# Designing a minibinder against S-adenosylmethionine decarboxylase

The target is S-adenosylmethionine decarboxylase from Deinococcaceae: MTGFADYGLAEGGRWVAEIYGCDFATIENLEVVKEAMTTAVVELGSDPATIHSVFHKFEPQGLSGSVMSPVALVTIHTWPEDNASATLDLYFYRSNVNPEAVIRKLTAAFGAQDTDHYHLWRGARRERNADGTLKELPHGGQDK

The starting minibinder: QSPKEILEELISEYSKKIQTEEDIVDFIKLLLKEFGPDNDENREILQLATDFIIDLYERVKKKQ

Predicted starting complex, target first:
């Protein structure tokens, strides 16, 4: 079980998702992508009035963008020409919200057929061992 | 000058200038303008810049 519910000492986390086989028309549509990512940022606990977004649509295809609030930052880069793929990067602060549920809903909205994902705990206050070295983080920068 | 070198110079220039969320938004706009032409190298550069944007965001958030 690698869910985000157990943050341990961390102040938040980062989730990176590589998604493939998305719905081409969806990931090419800037307004659809922007709306989906804005919804994700709200679901991560953001006040809609605090949200900023920036997007760029490439020609002939592909887009990059970010949606930001005081509690979350979500970034996307798409490669529709390369197996309708995208990279999603979610950075968030500790809250009662399960970010895995938000991420899964977001990737489903893009029609992803395959997903690889990784998560990292961030902002942990690390204690020291008796020899002065830092104690290991609870998850140690988990692979997958 | 390569796109990676341009990104490194932008990071160096802006790392201490960015103080607010609005500054981060402006910096992202600058990156998208600088690396907006569609080619594989520019897309990869924008993806690499994501780590720096996250570090800026974390730094600004800790001040608030």
């Amino acid at each position: 079980m690698t869910g985000f519910a157990d943050y341990g000492l961390a102040e938040g986390g980062r989730w990176v998702a590589e998604i493939y086989g998305c719905d081409f028309a969806t990931i090419e549509n800037l307004e659809v992508v922007k709306e989906a990512m804005t919804t994700a940022v709200v679901e991560l606990g953001s006040d809609p009035a605090t949200i900023h977004s920036v997007f760029h649509k490439f020609e002939p295809q592909g887009l990059s963008g970010s949606v930001m609030s005081p509690v979350a930052l979500v970034t996307i880069h798409t490669w529709p020409e390369d197996n309708a793929s995208a990279t999603l990067d979610l950075y968030f602060y500790r809250s009662n919200v399960n970010p895995e549920a938000v991420i899964r809903k977001l990737t489903a909205a893009f029609g992803a057929q395959d997903t690889d994902h990784y998560h990292l705990w961030r902002g942990a206050r690390r204690e020291r061992n008796a020899d002065g070295t830092l104690k290991e983080l609870p998850h140690g920068g988990q692979d997958k | 000058q390569s796109p990676k070198e341009i990104l490194e110079e932008l990071i160096s220039e802006y790392s201490k200038k960015i103080q607010t969320e609005e500054d981060i938004v402006d910096f992202i706009k600058l990156l998208l303008k600088e690396f907006g032409p569609d080619n594989d190298e520019n897309r990869e550069i924008l993806q690499l810049a994501t780590d720096f944007i996250i570090d800026l965001y974390e730094r600004v958030k800790k001040k608030q």

Every structure and outcome below was computed by a structure prediction model, and none has been tested by experiment.

## Trial 1: D38Y + R43N

For the D38Y + R43N variant, the predicted binding affinity declined sharply, so the starting design stayed the best. Asp38, in the loop between the binder's second and third helices, had rested against the target's Phe58. Arg43, early in helix 3, had lain against Trp79, hydrogen-bonded to the backbone of Gln61 and formed a salt bridge with Glu81. The variant had no reliable predicted pose, so its new contacts can't be read. Asparagine is neutral, so losing the charge pair with Glu81 may have contributed.

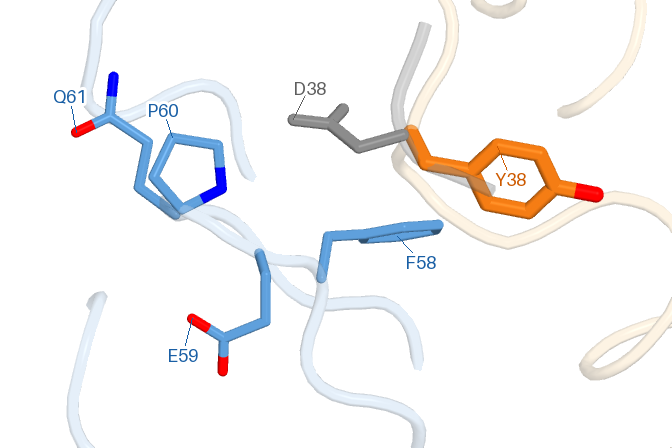
D38Y laid onto the earlier design's pose, with the old side chain in gray, the new one in orange and the target's Phe58, Glu59, Pro60 and Gln61 in blue. Throughout, dashed lines are the polar contacts of just the one model drawn; the text counts only contacts that most of the models share.

## Trial 2: N39P + K61V

Relative to the best design so far, N39P + K61V was predicted to bind about the same, and it was not carried forward. Asn39, in the loop, had no lasting contact with the target. Pro39 lay against Trp79 and made a hydrogen bond to it through the binder's backbone. Near the end of helix 3, Lys61 had touched Pro70 and Tyr93, while Val61 kept only Pro70. The binder's Gln47 also lost its hydrogen bond to Thr87. These small gains and losses may have offset each other.

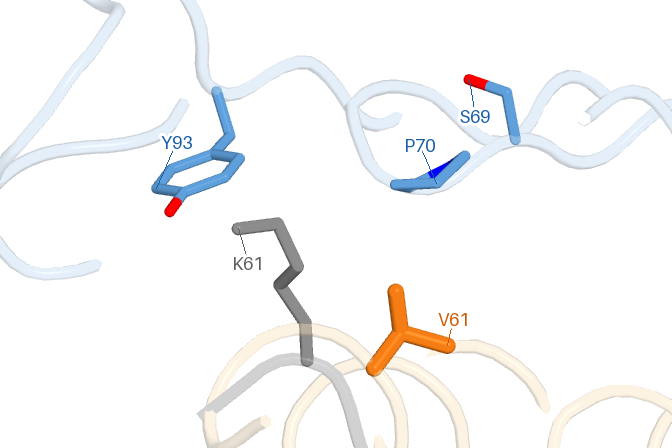
K61V beside the target's Ser69, Pro70 and Tyr93.

## Trial 3: E21L + L32I + N39P

In the E21L + L32I + N39P variant, predicted recognition of the target was better, and it became the best design so far. At the start of helix 2, Glu21 had sat against Met68 and Pro70. Leu21 contacted His52, Ser69 and Pro70 instead. Ile32, later in that helix, kept leucine's contact with His56, and Pro39 now met Phe58. An uncharged leucine probably suits this largely nonpolar patch better than glutamate, though the trial doesn't separate the three substitutions.

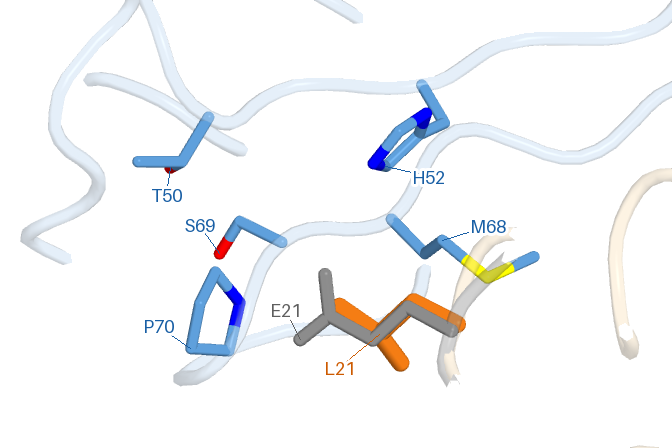
E21L beside the target's Thr50, His52, Met68, Ser69 and Pro70.

## Trial 4: P39K + T50V

For the P39K + T50V variant, the predicted binding affinity declined, and the best design so far was kept. Lys39 actually gained contacts: it held Phe58, reached Trp79 and hydrogen-bonded to the backbone of Thr78. In the middle of helix 3, Val50 still lay against Thr75 and Asp89 but lost Thr50's hydrogen bond to His77. The binder's Glu58 picked up a hydrogen bond to Tyr93. Valine's side chain cannot hydrogen-bond, which may explain the drop, although the two substitutions were made together.

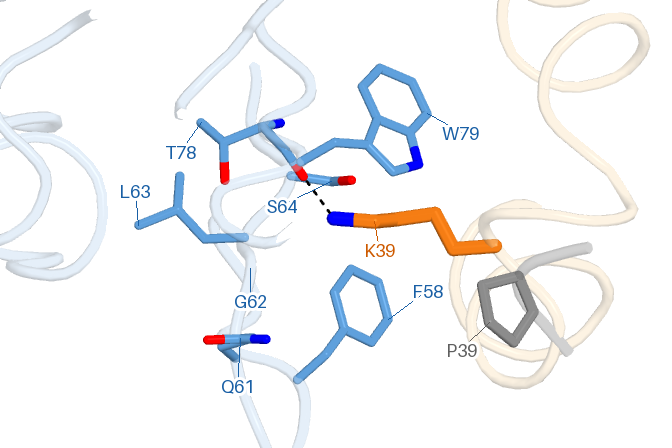
P39K, with the old binder laid onto the new pose, near the target's Phe58, Gln61, Gly62, Leu63, Ser64, Thr78 and Trp79.

## Trial 5: G36N + E58W

Relative to the best design so far, G36N + E58W was predicted to bind far worse, and it was dropped. Gly36, at the end of helix 2, had made a hydrogen bond to His56 through its backbone. Glu58, in the last part of helix 3, had contacted and hydrogen-bonded to Tyr91 and formed a salt bridge with the target's Arg122. No trustworthy pose was predicted for the variant, so the contacts can't settle the cause. Tryptophan is much bulkier than glutamate and may have been hard to accommodate.

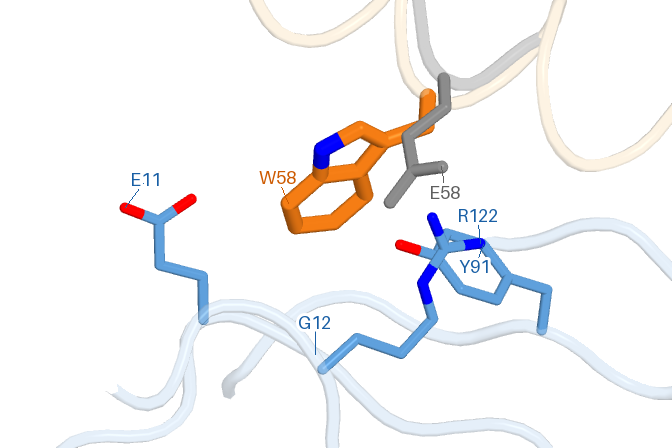
E58W beside the target's Glu11, Gly12, Tyr91 and Arg122.

## Trial 6: P39I + R43N

In the P39I + R43N variant, predicted recognition of the target was much poorer, and the best design so far stood. Asn43 made no lasting contact. Gone were arginine's packing against Phe58 and Trp79, its hydrogen bond to the backbone of Gln61 and its salt bridge with Glu81. Ile39 left Phe58 for a light touch on His77 and Trp79. Leu46 gained contact with His77, while Thr50 lost its hydrogen bond there. The short, neutral asparagine probably couldn't replace arginine's reach and charge.

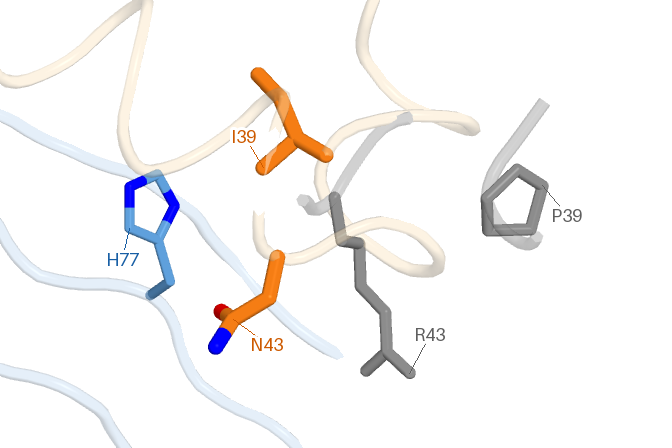
R43N and P39I, with the old binder laid onto the new pose, near the target's His77.

## Trial 7: R43D + Y57T

For the R43D + Y57T variant, the predicted binding affinity fell steeply, and neither substitution was kept. Tyr57, in the second half of helix 3, had rested on Met68, Ser69, Ala72, Leu73 and Tyr91, with hydrogen bonds to the backbone of Ser69, Pro70, Val71 and Ala72. Threonine is smaller and has no aromatic ring. At position 43, aspartate would put a negative charge where arginine had paired with the target's negative Glu81, a likely source of repulsion. The variant's pose was too uncertain to check either idea.

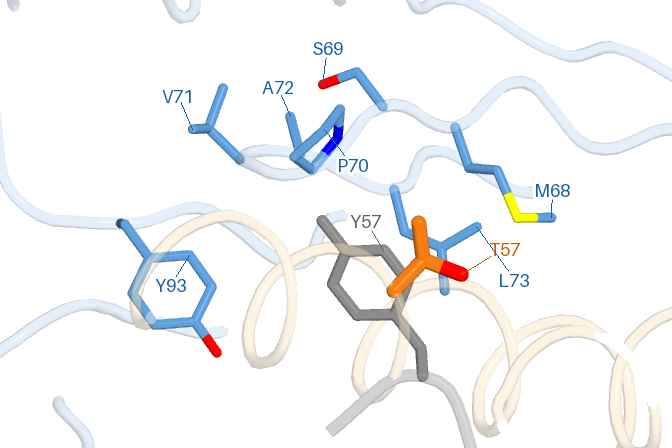
Y57T laid onto the earlier design's pose, near the target's Met68, Ser69, Pro70, Val71, Ala72, Leu73 and Tyr93.

## Trial 8: Q47E + F52P

Relative to the best design so far, Q47E + F52P was predicted to bind better, and both substitutions were carried forward. Glu47, in helix 3, kept glutamine's contact with His77 and added a hydrogen bond to Thr87. Position 52 touched nothing on the target before or after. Proline within a helix often disturbs it, so its acceptance here is notable. The binder's Asp51 also came close to the target's Asp89, which has the same charge. The new hydrogen bond may have helped, but the two substitutions can't be separated.

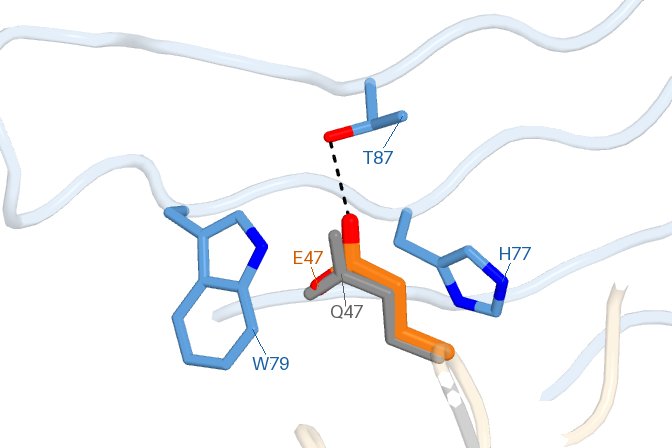
Q47E beside the target's His77, Trp79 and Thr87.

## Trial 9: I28V + E44L + E47D

In the I28V + E44L + E47D variant, predicted recognition of the target was much poorer, so the best design so far was unchanged. Val28, in helix 2, kept isoleucine's contact with Val54, and Leu44, like Glu44, only grazed Trp79. Asp47 stayed against His77 and gained Trp79 but lost the hydrogen bond to Thr87. Arg43 added a hydrogen bond to the backbone of Thr78. These modest shifts don't account for so large a predicted drop.

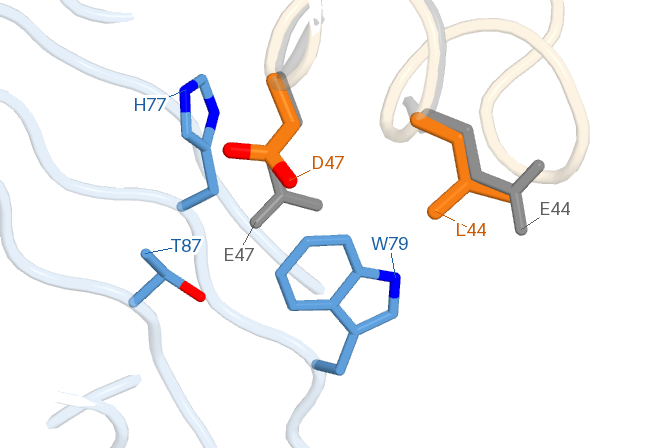
E47D and E44L beside the target's His77, Trp79 and Thr87.

## Trial 10: I28V + R43F

For the I28V + R43F variant, the predicted binding affinity declined sharply, and the best design so far remained in place. Before the change, Ile28 lay against Val54, while Arg43 combined packing on Phe58 and Trp79 with its hydrogen bond to Gln61's backbone and its salt bridge with Glu81. Phenylalanine could in principle sit well among aromatic residues, but it has no charge to offer Glu81, which may have mattered. With no dependable pose, the contacts can't confirm this.

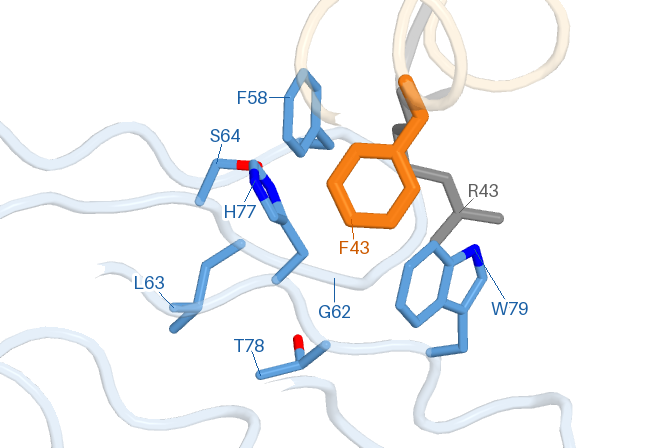
R43F beside the target's Phe58, Gly62, Leu63, Ser64, His77, Thr78 and Trp79.

## Trial 11: F35I + G36N + R43K + E47V

Relative to the best design so far, F35I + G36N + R43K + E47V was predicted to bind about the same, and it was not adopted. Lys43 still lay against Phe58 and Trp79 but hydrogen-bonded to the backbone of Thr78 rather than Gln61, and the salt bridge with Glu81 was gone. Val47 kept His77 and gained Trp79 but lost the bond to Thr87. Ile35, like Phe35, made no lasting contact, and Asn36 lost glycine's light touch on His56 and Phe58. Val25 gained Val54, while Pro39 lost Phe58. Lysine's length and positive charge probably made it a fair stand-in for arginine.

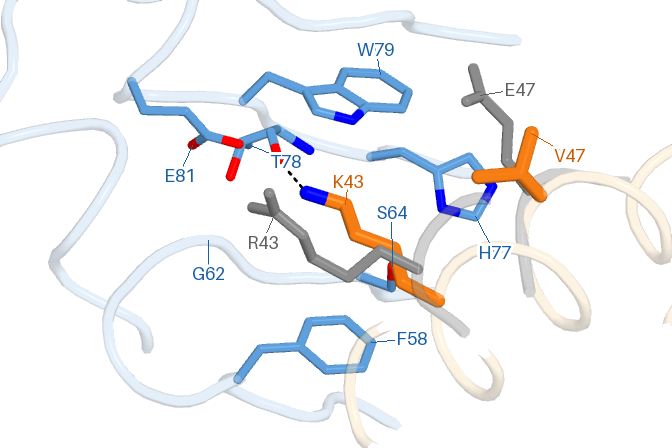
R43K and E47V beside the target's Phe58, Gly62, Ser64, His77, Thr78, Trp79 and Glu81.

## Trial 12: R43Y + T50N + I54V + Y57M

In the R43Y + T50N + I54V + Y57M variant, predicted recognition of the target was far poorer, and the best design so far was retained. Tyr43 kept only Trp79. Asn50 hydrogen-bonded to Asp89 but lost His77. Val54 kept Tyr91 and exchanged Arg14 for Arg122. Met57 lay against Met68, Pro70 and Tyr91 but lost tyrosine's hydrogen bonds to the target's backbone and its contacts with Ala72, Leu73 and Tyr93. Asp55 gained a salt bridge with Arg122, while Val25 lost Met68 and Glu47 lost its bond to Thr87. Losing arginine's charge and Tyr57's ring together probably hurt, though their shares are unknown.

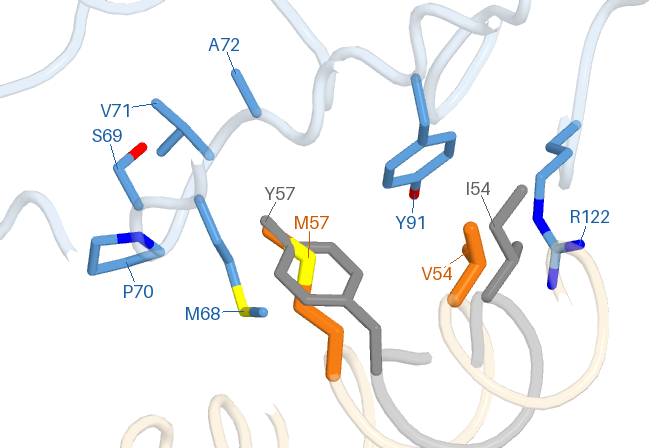
Y57M and I54V beside the target's Met68, Ser69, Pro70, Val71, Ala72, Tyr91 and Arg122.

## Trial 13: I54T + K61V

For the I54T + K61V variant, the predicted binding affinity improved, making it the best design so far. Thr54, in helix 3, kept isoleucine's contacts with Arg14 and Tyr91. Val61 held on to Pro70 and Tyr93 but gave up lysine's hydrogen bond to the backbone of Pro70. Nearby, Tyr57 gained Met68 and Lys62 gained Tyr93. Nonpolar valine may suit the proline and the aromatic ring, but the contacts explain the gain only in part.

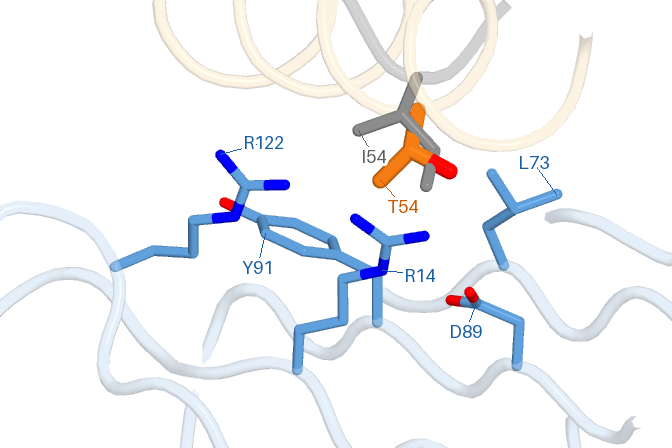
I54T beside the target's Arg14, Leu73, Asp89, Tyr91 and Arg122.

## Trial 14: P39K + R43Q + E58D

Relative to the best design so far, P39K + R43Q + E58D was predicted to bind about the same, and it was set aside. Lys39 kept Phe58 and took on the hydrogen bond to Gln61's backbone and the salt bridge with Glu81 that Arg43 had made. Gln43 still packed against Phe58 and Trp79, with hydrogen bonds to Ser64 and to the backbone of Leu63 and Thr78. Asp58 lost the salt bridge with Arg122 but hydrogen-bonded to Tyr91 and Tyr93. Leu21 gained Met68, and Glu47 lost a hydrogen bond to Trp79. The relocated positive charge probably helped to make up for losing arginine.

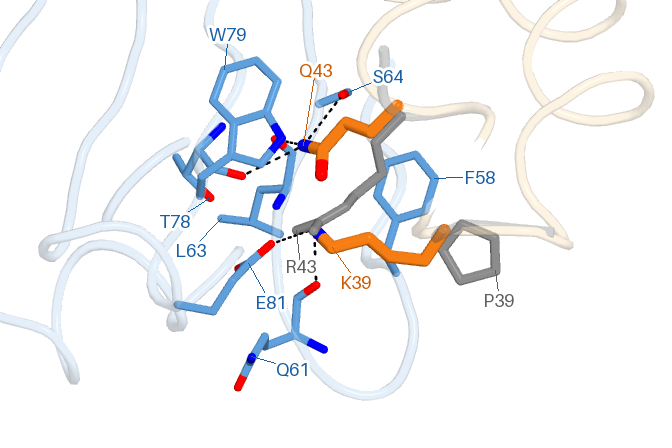
R43Q and P39K beside the target's Phe58, Gln61, Leu63, Ser64, Thr78, Trp79 and Glu81.

## Trial 15: E22Q + D40I + N42G + E58K

In the E22Q + D40I + N42G + E58K variant, predicted recognition of the target was better, and all four substitutions were carried forward. Gln22, in helix 2, kept glutamate's contact with His52. At the start of helix 3, Asp40 had touched nothing, whereas Ile40 lay against Trp79, and Gly42 brushed Phe58. Lys58 stayed on Tyr91 without the salt bridge to Arg122. Leu21 gained Met68, Pro39 gained Glu59 and Pro60, and Lys62 lost Tyr93. The new nonpolar contact with Trp79 is a plausible contributor, but the trial can't isolate it.

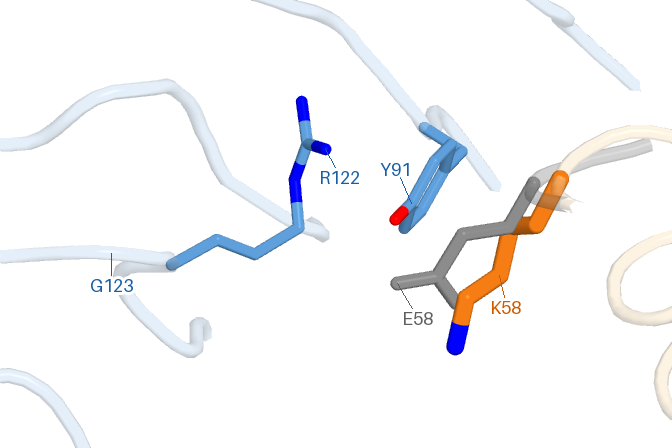
E58K beside the target's Tyr91, Arg122 and Gly123.

## Trial 16: I40V + R43E

For the I40V + R43E variant, the predicted binding affinity declined, and the best design so far was kept. The smaller Val40 only skimmed Trp79. Glu43 packed against Phe58, His77 and Trp79 and kept the hydrogen bond to Thr78's backbone, but lost the one to Gln61's backbone and the salt bridge with Glu81. Pro39 lost Pro60, and Thr54 lost Leu73. Placing a negative side chain near the target's negative Glu81 was probably unfavorable.

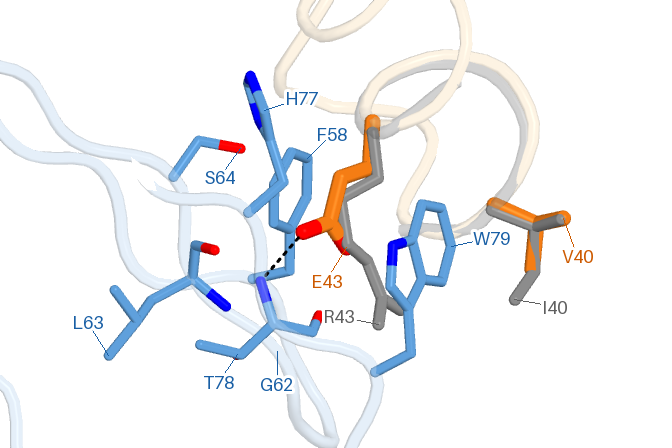
R43E and I40V beside the target's Phe58, Gly62, Leu63, Ser64, His77, Thr78 and Trp79.

## Trial 17: L46M + E47Q + D51G + Y57V

Relative to the best design so far, L46M + E47Q + D51G + Y57V was predicted to bind worse, and none of it was kept. Met46 lost leucine's contact with Phe58 but made a backbone hydrogen bond to His77. Gln47 kept His77 and Thr87 without the hydrogen bond to Thr87. Gly51 lost the salt bridge with Arg14, along with the closeness to Asp89. Val57 kept only Leu73, and Arg43 lost its bond to Gln61's backbone. Valine's lack of an aromatic ring probably contributed, among several simultaneous losses.

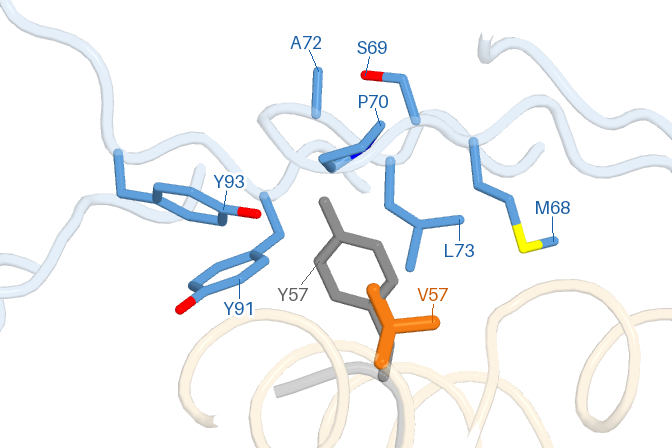
Y57V beside the target's Met68, Ser69, Pro70, Ala72, Leu73, Tyr91 and Tyr93.

## Trial 18: E44Y + Y57F

In the E44Y + Y57F variant, predicted recognition of the target was intact, but with no gain the best design so far stayed as it was. Phe57 kept tyrosine's packing against Met68, Ala72, Leu73 and Tyr91 while losing its hydrogen bonds to the backbone of Ser69 and Ala72. Tyr44 touched Trp79 more lightly than Glu44 had, and Thr54 lost Leu73. The retained aromatic ring probably preserved most of what position 57 contributes.

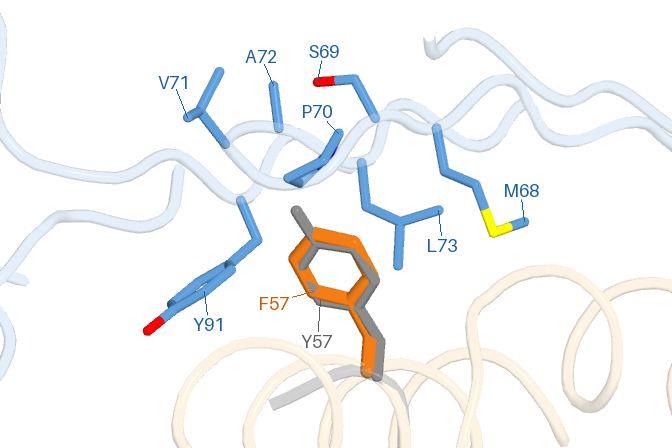
Y57F beside the target's Met68, Ser69, Pro70, Val71, Ala72, Leu73 and Tyr91.

## The final design

The variant from trial 15 finished as the overall best, with a confident predicted interface and far stronger predicted binding than the starting design. It combines the substitutions kept from trials 3, 8, 13 and 15: QSPKEILEELISEYSKKIQTLQDIVDFIKLLIKEFGPDPIEGREILELATDPITDLYKRVVKKQ

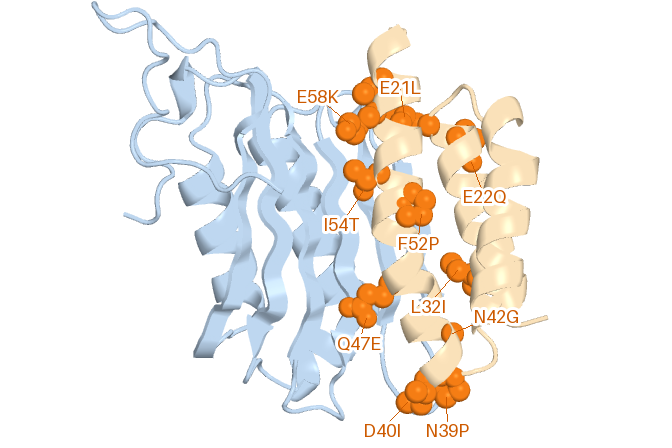
The whole final complex, with the target in pale blue, the binder in pale orange and the side chains that differ from the start as orange spheres.

## What this target wants from a binder

The predictions favor a long, positively charged side chain at position 43, able to lie against Phe58 and Trp79 while facing Glu81. Lysine held up in place of arginine, and glutamine did so when Lys39 supplied the charge. Asparagine, aspartate, glutamate, phenylalanine and tyrosine all appeared in weaker variants, always alongside other substitutions.

Position 57 favors an aromatic ring over the patch formed by Met68, Ala72, Leu73 and Tyr91. Phenylalanine held up, while threonine, methionine and valine appeared only in variants predicted to be worse.

Nonpolar side chains look suitable at position 21 against His52, Met68, Ser69 and Pro70, at position 40 against Trp79, and at position 61 against Pro70 and Tyr93. Each came in with other substitutions, so its own share is uncertain. At position 50, threonine's hydrogen bond to His77 seems worth keeping, since both replacements lost it in weaker variants.

Position 58 is more flexible: lysine and aspartate were tolerated, but tryptophan appeared in a much weaker variant. At position 47, glutamate is the safest choice, though valine was also tolerated. Above all, the predictions advise against putting a negative charge near Glu81 or giving up the aromatic ring at position 57.